User: An arginine on a β-strand, with an aspartate and a glutamate as its near neighbors, marks this site on a DUF695 domain-containing protein from Planctomycetia. How do changes to an 85-residue minibinder affect its fit there?

The target sequence is: MSEEYRVVIPDEVFAVLEWTEDDLPAICVVNQSLANFDPKIVFAWHLSIIVDCAELADNGMPTLDENVILDQIGDHFDENIKADGNALFLARITWNGTRQFLYRVYDPKVVNAFLTDIIQNDKHIRPFDFRMELDKDWEFANYYLKHWET

The starting binder is: MAKVEVKDGVLIVEVLDEDGEVVNIDVFKPRGKSEEAVEEFRELVEDVREFVKSTDDAEEIKEFLREQMEIMRKKRKLRRLREQQ

A model of the two together, with the target as the first chain:
Amino acid sequence: MSEEYRVVIPDEVFAVLEWTEDDLPAICVVNQSLANFDPKIVFAWHLSIIVDCAELADNGMPTLDENVILDQIGDHFDENIKADGNALFLARITWNGTRQFLYRVYDPKVVNAFLTDIIQNDKHIRPFDFRMELDKDWEFANYYLKHWET
Amino acid sequence: MAKVEVKDGVLIVEVLDEDGEVVNIDVFKPRGKSEEAVEEFRELVEDVREFVKSTDDAEEIKEFLREQMEIMRKKRKLRRLREQQ
């Protein structure tokens, strides 16, 4: 007899944070609902996707038209990466001609198959690369969650 | 230790712990089609293959790969700045 475990994924609650890094603006949208999320060990994999922006203002931020494209890319990632409760959205950072998407992932093989399929079949609207790293203690996520907790 | 694969122009590196379990996955693709970008990617692949042969320590390999991602980002930034001049 098998048992099925369910993890309750909280509604996303976003904070928008702004700072300057290397004299360029940085904008982060972080999912604050993860600060008290448990069980953290279920989503042990830290996923970082870094997308190259094409059309930039002088300060390294995407133009309005480029933002529309990057939002479409982000929506596509969300729809596939979070499917079936496989991941939690952690943060999105825009800085210096890139948009970085951060997720906490349960099954990295599913995510790897999805992202690699895009890359290998030239389906990407913008170039990207990605890294998934086992991070059982959420050290990488806590940087974003603790930095913005007060 | 790590498994290194180049498939369809993509470098895939899986880092394994001492029990043979995957603990890190890095995927790199050239960030352009120019001769410079292709050569940089080829050099990356060679450096990764050589470093992985030099050590079985997963943490050393993960740190090396993180550093390579940083280097590639810095090279892209420098090329962009040159094009703006």

Expert: All structures and effects of sequence changes here are computed, not measured. The binder's third strand pairs with the target strand carrying that arginine, Arg131, through backbone hydrogen bonds to Phe130, Met132 and Leu134. Its second helix runs across the target from Glu133 toward Asp52 and Asn96.

User: The first step is K77L, in that helix. What happens?

Expert: It is predicted to boost binding. Leucine rests against the target's Asn96 just as lysine does, so an uncharged side chain may suit this spot better. The binder's Met69 also gains contact with the target's Ile50, and its Arg73 a hydrogen bond to Thr98. Leu77 is carried forward.

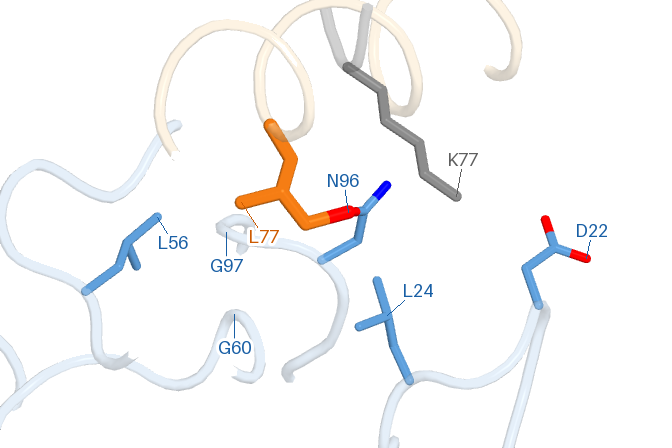
K77L near the target's Leu24, Leu56 and Asn96, with the old side chain gray, the new one orange and target residues blue. Only one of the repeated predictions is pictured each time, with dashes for its possible hydrogen bonds; some don't hold up in repeat predictions, and the text doesn't count them.

User: What about M72R with L77V, both in the same helix?

Expert: Predicted affinity increases. Met72 has no lasting target contact, whereas arginine forms a salt bridge with the target's Asp129. Val77 stays against Asn96, adds a backbone hydrogen bond to it and touches the target's Leu24. Either replacement could be responsible, and both are kept.

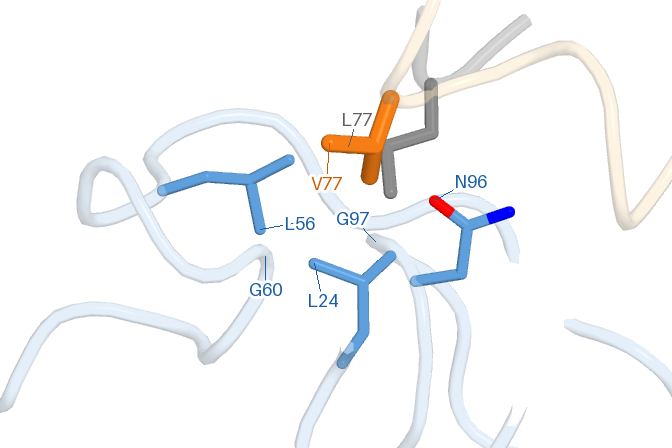
L77V beside the target's Leu24, Leu56 and Asn96.

User: And N24Y, on the binder's pairing strand?

Expert: That gives a predicted loss. Asn24 hydrogen-bonds to the target's Arg131 and touches Glu133. Tyrosine lies against both but lacks that bond, and the binder's Lys62 and Lys29 lose hydrogen bonds to the target. The ring may be too bulky here, and it is dropped.

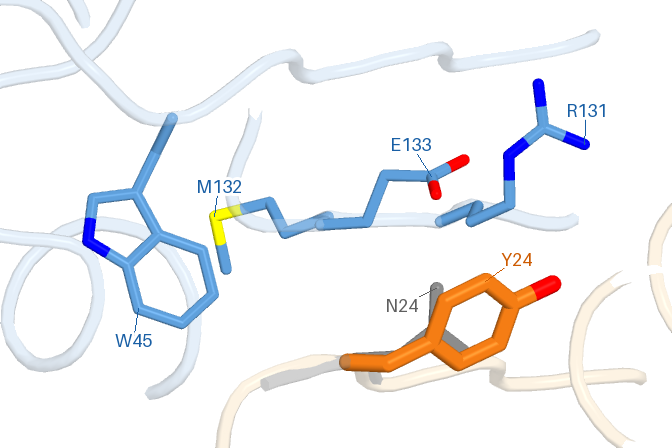
N24Y next to the target's Arg131, Met132 and Glu133.

User: How does the loop replacement R31I fare?

Expert: The binder is predicted to bind more weakly. Arg31 forms salt bridges with the target's Asp52 and Asp129, while isoleucine only grazes Asp52. The binder's Arg76 picks up Asp129, apparently without making up for the missing charge at this acidic patch. Arg31 stays.

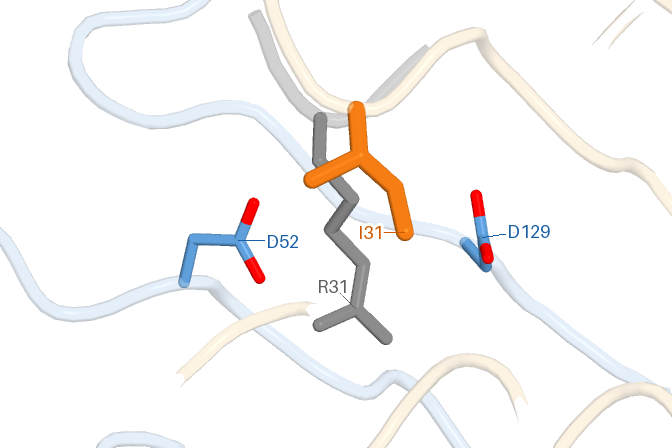
R31I with the target's Asp52 and Asp129.

User: What does N24A do?

Expert: It is predicted to stabilize the complex. Alanine keeps the contact with the target's Glu133 and gives up the hydrogen bond to Arg131, so that bond looks dispensable. Taken with the tyrosine result, this suggests that a small side chain lets the paired strands settle together. Ala24 joins the best design so far.

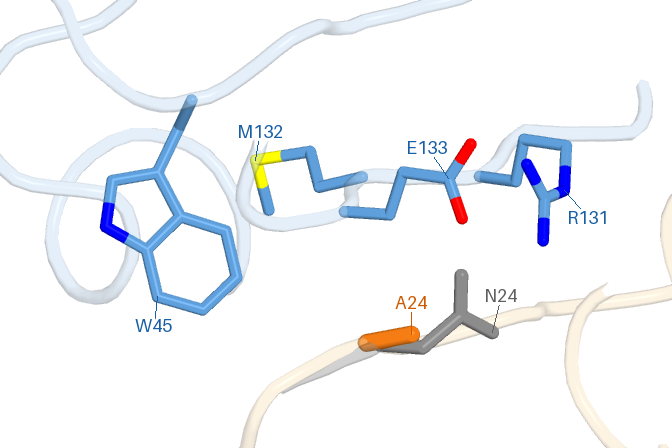
N24A next to the target's Arg131, Met132 and Glu133.

User: What comes of pairing K62D and R73H in the helix?

Expert: A large predicted loss. Asp62 trades lysine's backbone hydrogen bond with the target's Arg131 for a salt bridge, but sits near the like-charged Glu133. His73 keeps Ile50 and Thr98, hydrogen-bonding to the latter, yet loses arginine's contact with Trp95 and its backbone bond with Asn96. The blame cannot be divided from this step, and neither is kept.

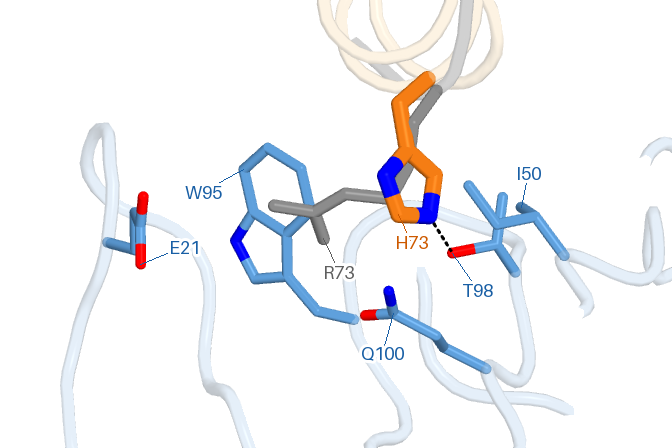
R73H among the target's Ile50, Trp95 and Thr98.

User: And K62Y by itself?

Expert: Predicted affinity decreases sharply. Tyrosine retains the backbone hydrogen bond with the target's Arg131 and adds a hydrogen bond and close contact with Glu133, so the contacts do not explain the drop. Losing a positive charge near Glu133 may matter, which would also fit Asp62. Lys62 remains.

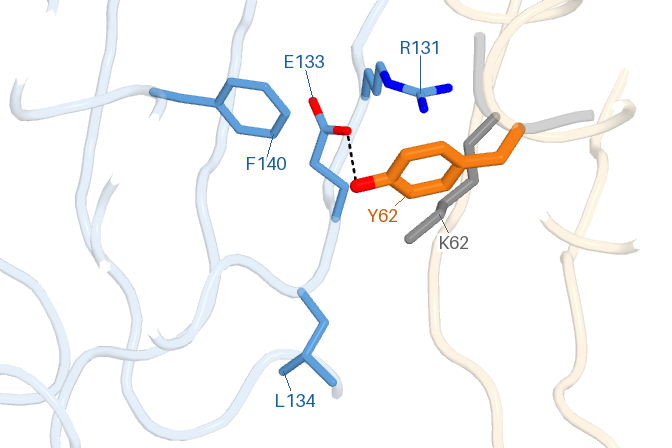
K62Y near the target's Arg131, Glu133 and Phe140.

User: How about V27A in the strand with R76E in the helix?

Expert: Predicted binding is essentially unchanged. Ala27 preserves valine's backbone pairing and contact with the target's Phe130. Glu76 turns a salt bridge with Asp52 into a meeting of like charges. That bridge may be worth little, unless the two replacements offset each other. Neither is adopted.

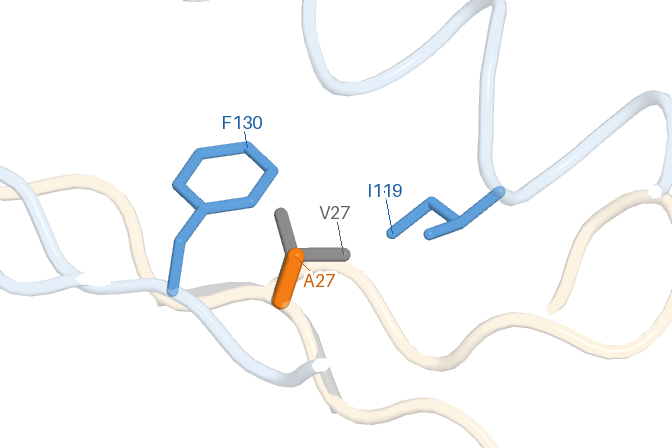
V27A beside the target's Ile119 and Phe130.

User: What is the effect of D8Q, in an early binder loop?

Expert: There is no real change in predicted affinity. Aspartate only brushes the target's Gln120, and glutamine leans on it more fully, but this peripheral contact seems to add little. Asp8 stays.

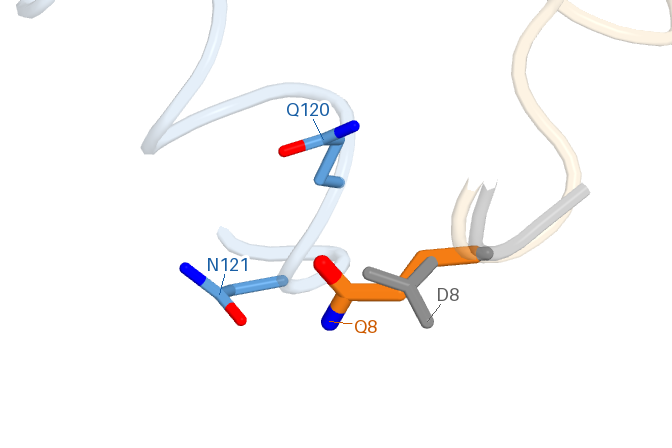
D8Q near the target's Gln120 and Asn121.

User: What does V27Y do?

Expert: It is predicted to diminish binding. Tyrosine keeps the pairing with the target's Phe130 and reaches Thr116 and Ile119. Meanwhile the binder's Val10 loses Gln120, Ile25 loses Asn112, and Lys29 loses its hydrogen bond to the Ile119 backbone. The ring plausibly props the binder away from this target helix, so Val27 is retained.

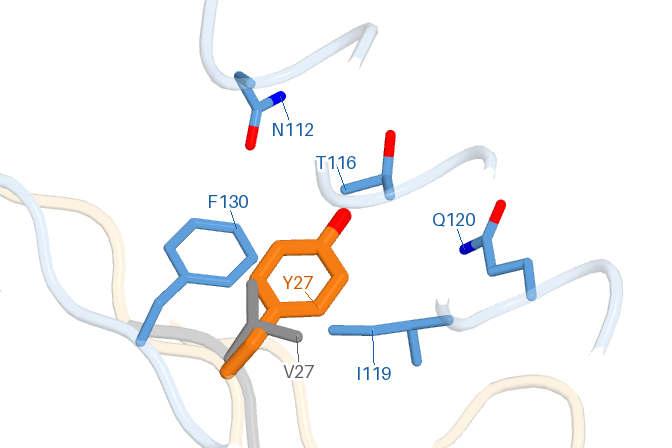
V27Y among the target's Thr116, Ile119 and Phe130.

User: And V23L together with K75R?

Expert: Predicted affinity holds about level. Binder strand position 23 pairs with the target's Leu134 through its backbone, which leucine does as well as valine. In the helix, either lysine or arginine at 75 merely skims Asn96. Neither replacement is carried forward.

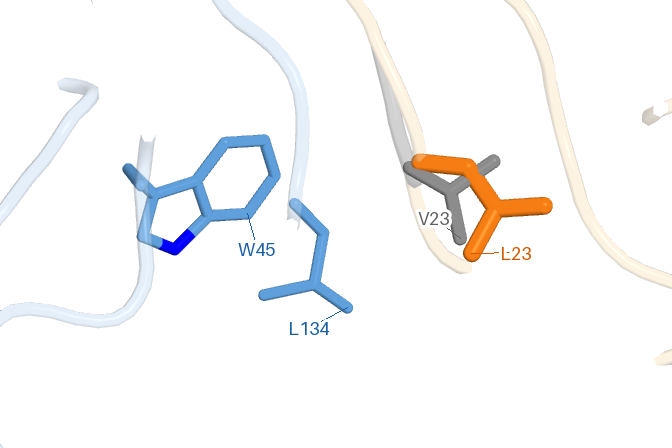
V23L with the target's Trp45 and Leu134.

User: What about L81W, near the end of the helix?

Expert: It makes no appreciable difference to predicted binding. Leu81 hardly reaches the target's Asp58, and tryptophan finds no consistent partner despite its size. Leucine stays.

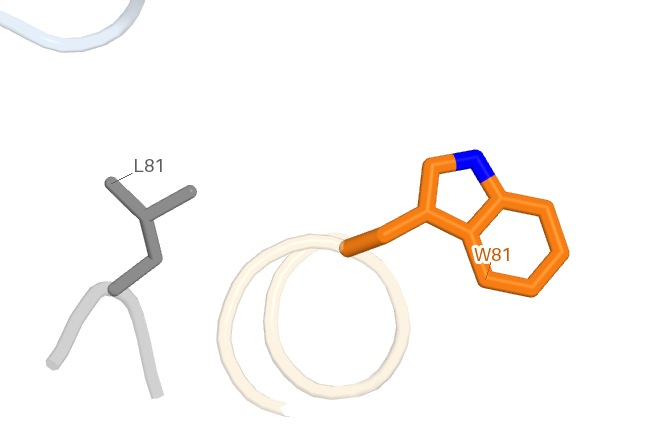
L81W, with the old binder laid onto the new pose and no target residue close enough to draw.

User: How does R73H fare alone?

Expert: It is predicted to destabilize the complex. This time histidine keeps arginine's contacts with the target's Ile50, Trp95, Thr98 and Asn96, and adds a hydrogen bond to Thr98. The losses lie elsewhere, including the binder's Met69 against Phe130 and its Val10 against Gln120. Arginine's length or charge may help seat the binder, so it remains. The loss is smaller than with K62D included, suggesting that Asp62 does harm of its own.

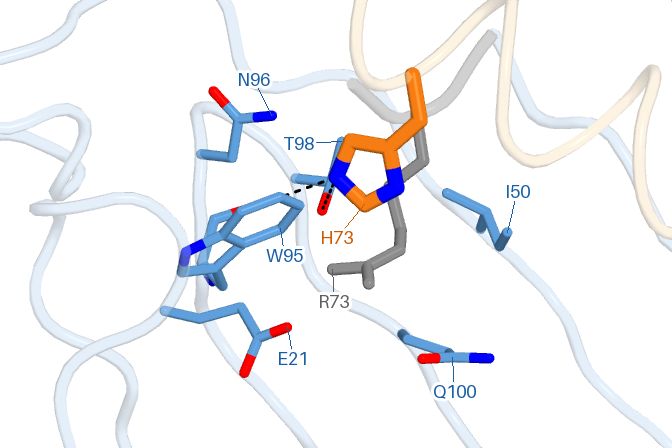
R73H among the target's Ile50, Trp95, Asn96 and Thr98.

User: What happens with R72L and R76Q in the helix?

Expert: The binder is predicted to bind much more weakly. Leu72 forfeits the salt bridge with the target's Asp129, and Gln76 has a hydrogen bond to Asp52 in place of a salt bridge. Since Glu76 is tolerated alongside Ala27, position 72 is the likelier cause, though no step isolates it. Both arginines stay.

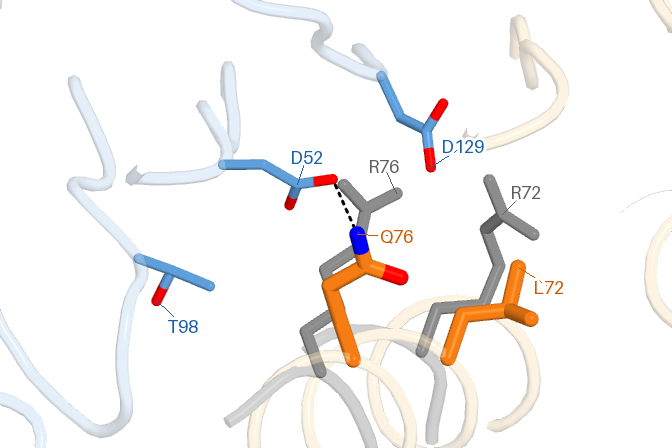
R72L and R76Q facing the target's Asp52, Thr98 and Asp129.

User: And D26Y in the strand with R66K in the helix?

Expert: Together they bring a predicted loss. Tyr26 still touches the target's Arg131 but cannot form aspartate's salt bridge. Lys66 stays near Arg131 while losing arginine's salt bridge with Glu133 and its contact with Phe140. Either broken charge pair could account for the result, and both replacements are dropped.

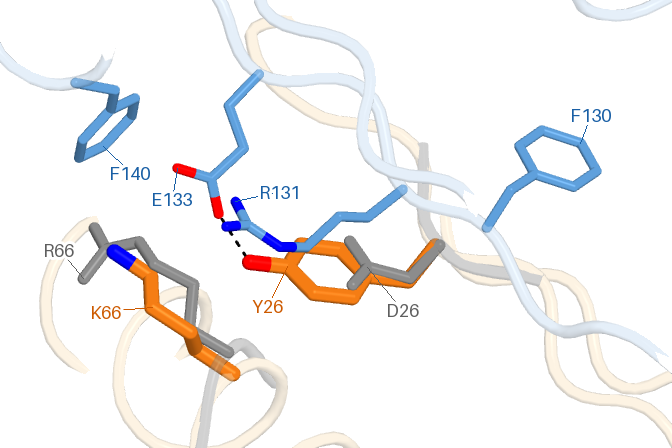
D26Y and R66K around the target's Arg131, Glu133 and Phe140.

User: What does L81M do?

Expert: Predicted binding stays much the same. Methionine loses leucine's faint touch on the target's Asp58 and, like tryptophan, makes no regular contact. The position appears to lie outside the working interface, and Leu81 is kept.

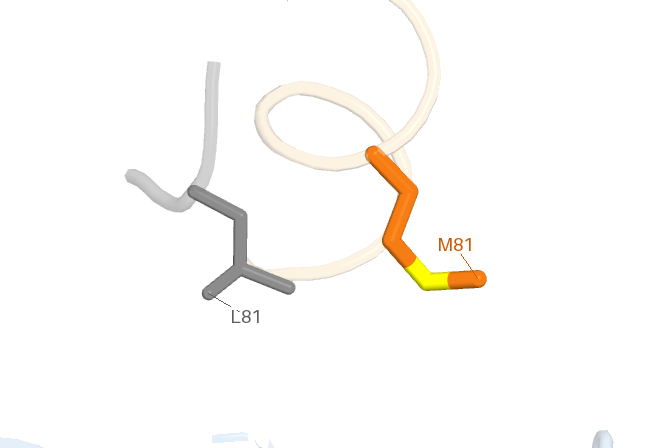
L81M, with the old binder laid onto the new pose and no target residue near enough to show.

User: How about V10K, on the binder's second strand?

Expert: Predicted affinity decreases. Valine nestles against the target's Ile119 and Gln120, whereas lysine keeps only Ile119. The binder's Lys29 also loses its salt bridge with Asp122 and its hydrogen bond to the Ile119 backbone. A long, charged side chain probably fits poorly by this isoleucine and may repel Lys29. Val10 remains.

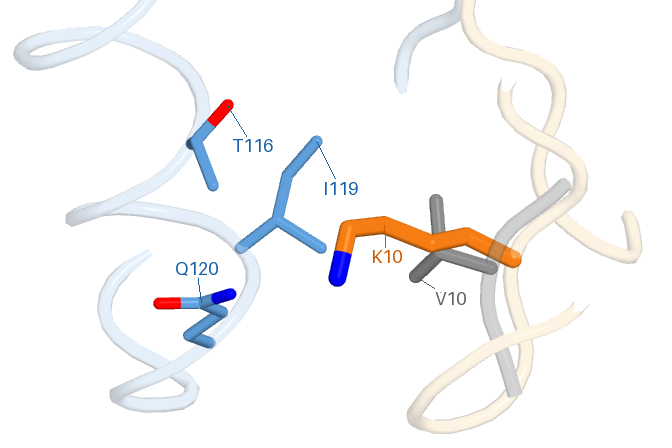
V10K against the target's Thr116, Ile119 and Gln120.

User: And A24E with R66I?

Expert: The pair is predicted to diminish binding greatly. Glu24 gains a salt bridge with the target's Arg131, but puts bulk and negative charge beside Glu133, where alanine is small and neutral. Ile66 touches Arg131 yet loses Phe140 and the Glu133 salt bridge. Both plausibly worsen the setting of Glu133, though their shares are unknown, and neither is kept.

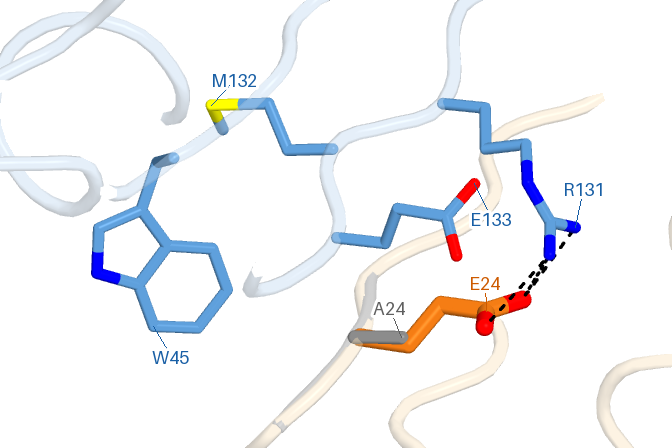
A24E next to the target's Arg131, Met132 and Glu133.

User: Which design comes out best overall?

Expert: The one carrying N24A, M72R and K77V, the last reached by way of leucine. It is predicted to bind far more tightly than the start, with a confidently modelled interface.

Its sequence is: MAKVEVKDGVLIVEVLDEDGEVVAIDVFKPRGKSEEAVEEFRELVEDVREFVKSTDDAEEIKEFLREQMEIRRKKRVLRRLREQQ

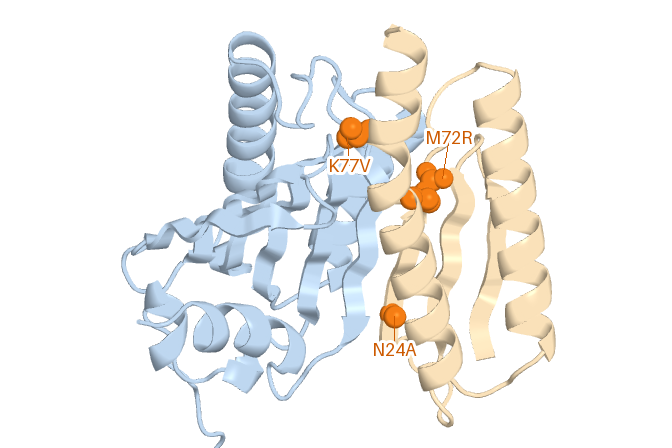
The whole final complex, with the target pale blue, the binder pale orange and side chains that differ from the start as orange spheres.

User: So what does this target want from a binder?

Expert: The predictions favor a strand whose backbone pairs, at binder positions 23, 25 and 27, with the target's Leu134, Met132 and Phe130. Compact side chains suit this region: alanine at 24, and valine at 27 and at 10 on the neighboring strand. Tyrosine at 24 or 27 and lysine at 10 are best avoided.

They also favor matching the target's charges, with binder Asp26 facing Arg131, Arg66 and Lys62 toward Glu133, and Arg31 and Arg72 toward the Asp52 and Asp129 patch. The evidence for 26, 66 and 72 comes only from paired replacements. Acidic residues beside Glu133 accompany large predicted losses, even when they bridge to Arg131.

Along the helix, the predictions prefer arginine to histidine at 73, over the target's Ile50, Trp95 and Thr98, and a nonpolar residue at 77 by Asn96. Binder positions 8, 75 and 81 seem indifferent to the replacements tried. Extra contacts alone are a poor guide, since tyrosine at 27 or 62 adds them and still lowers predicted affinity.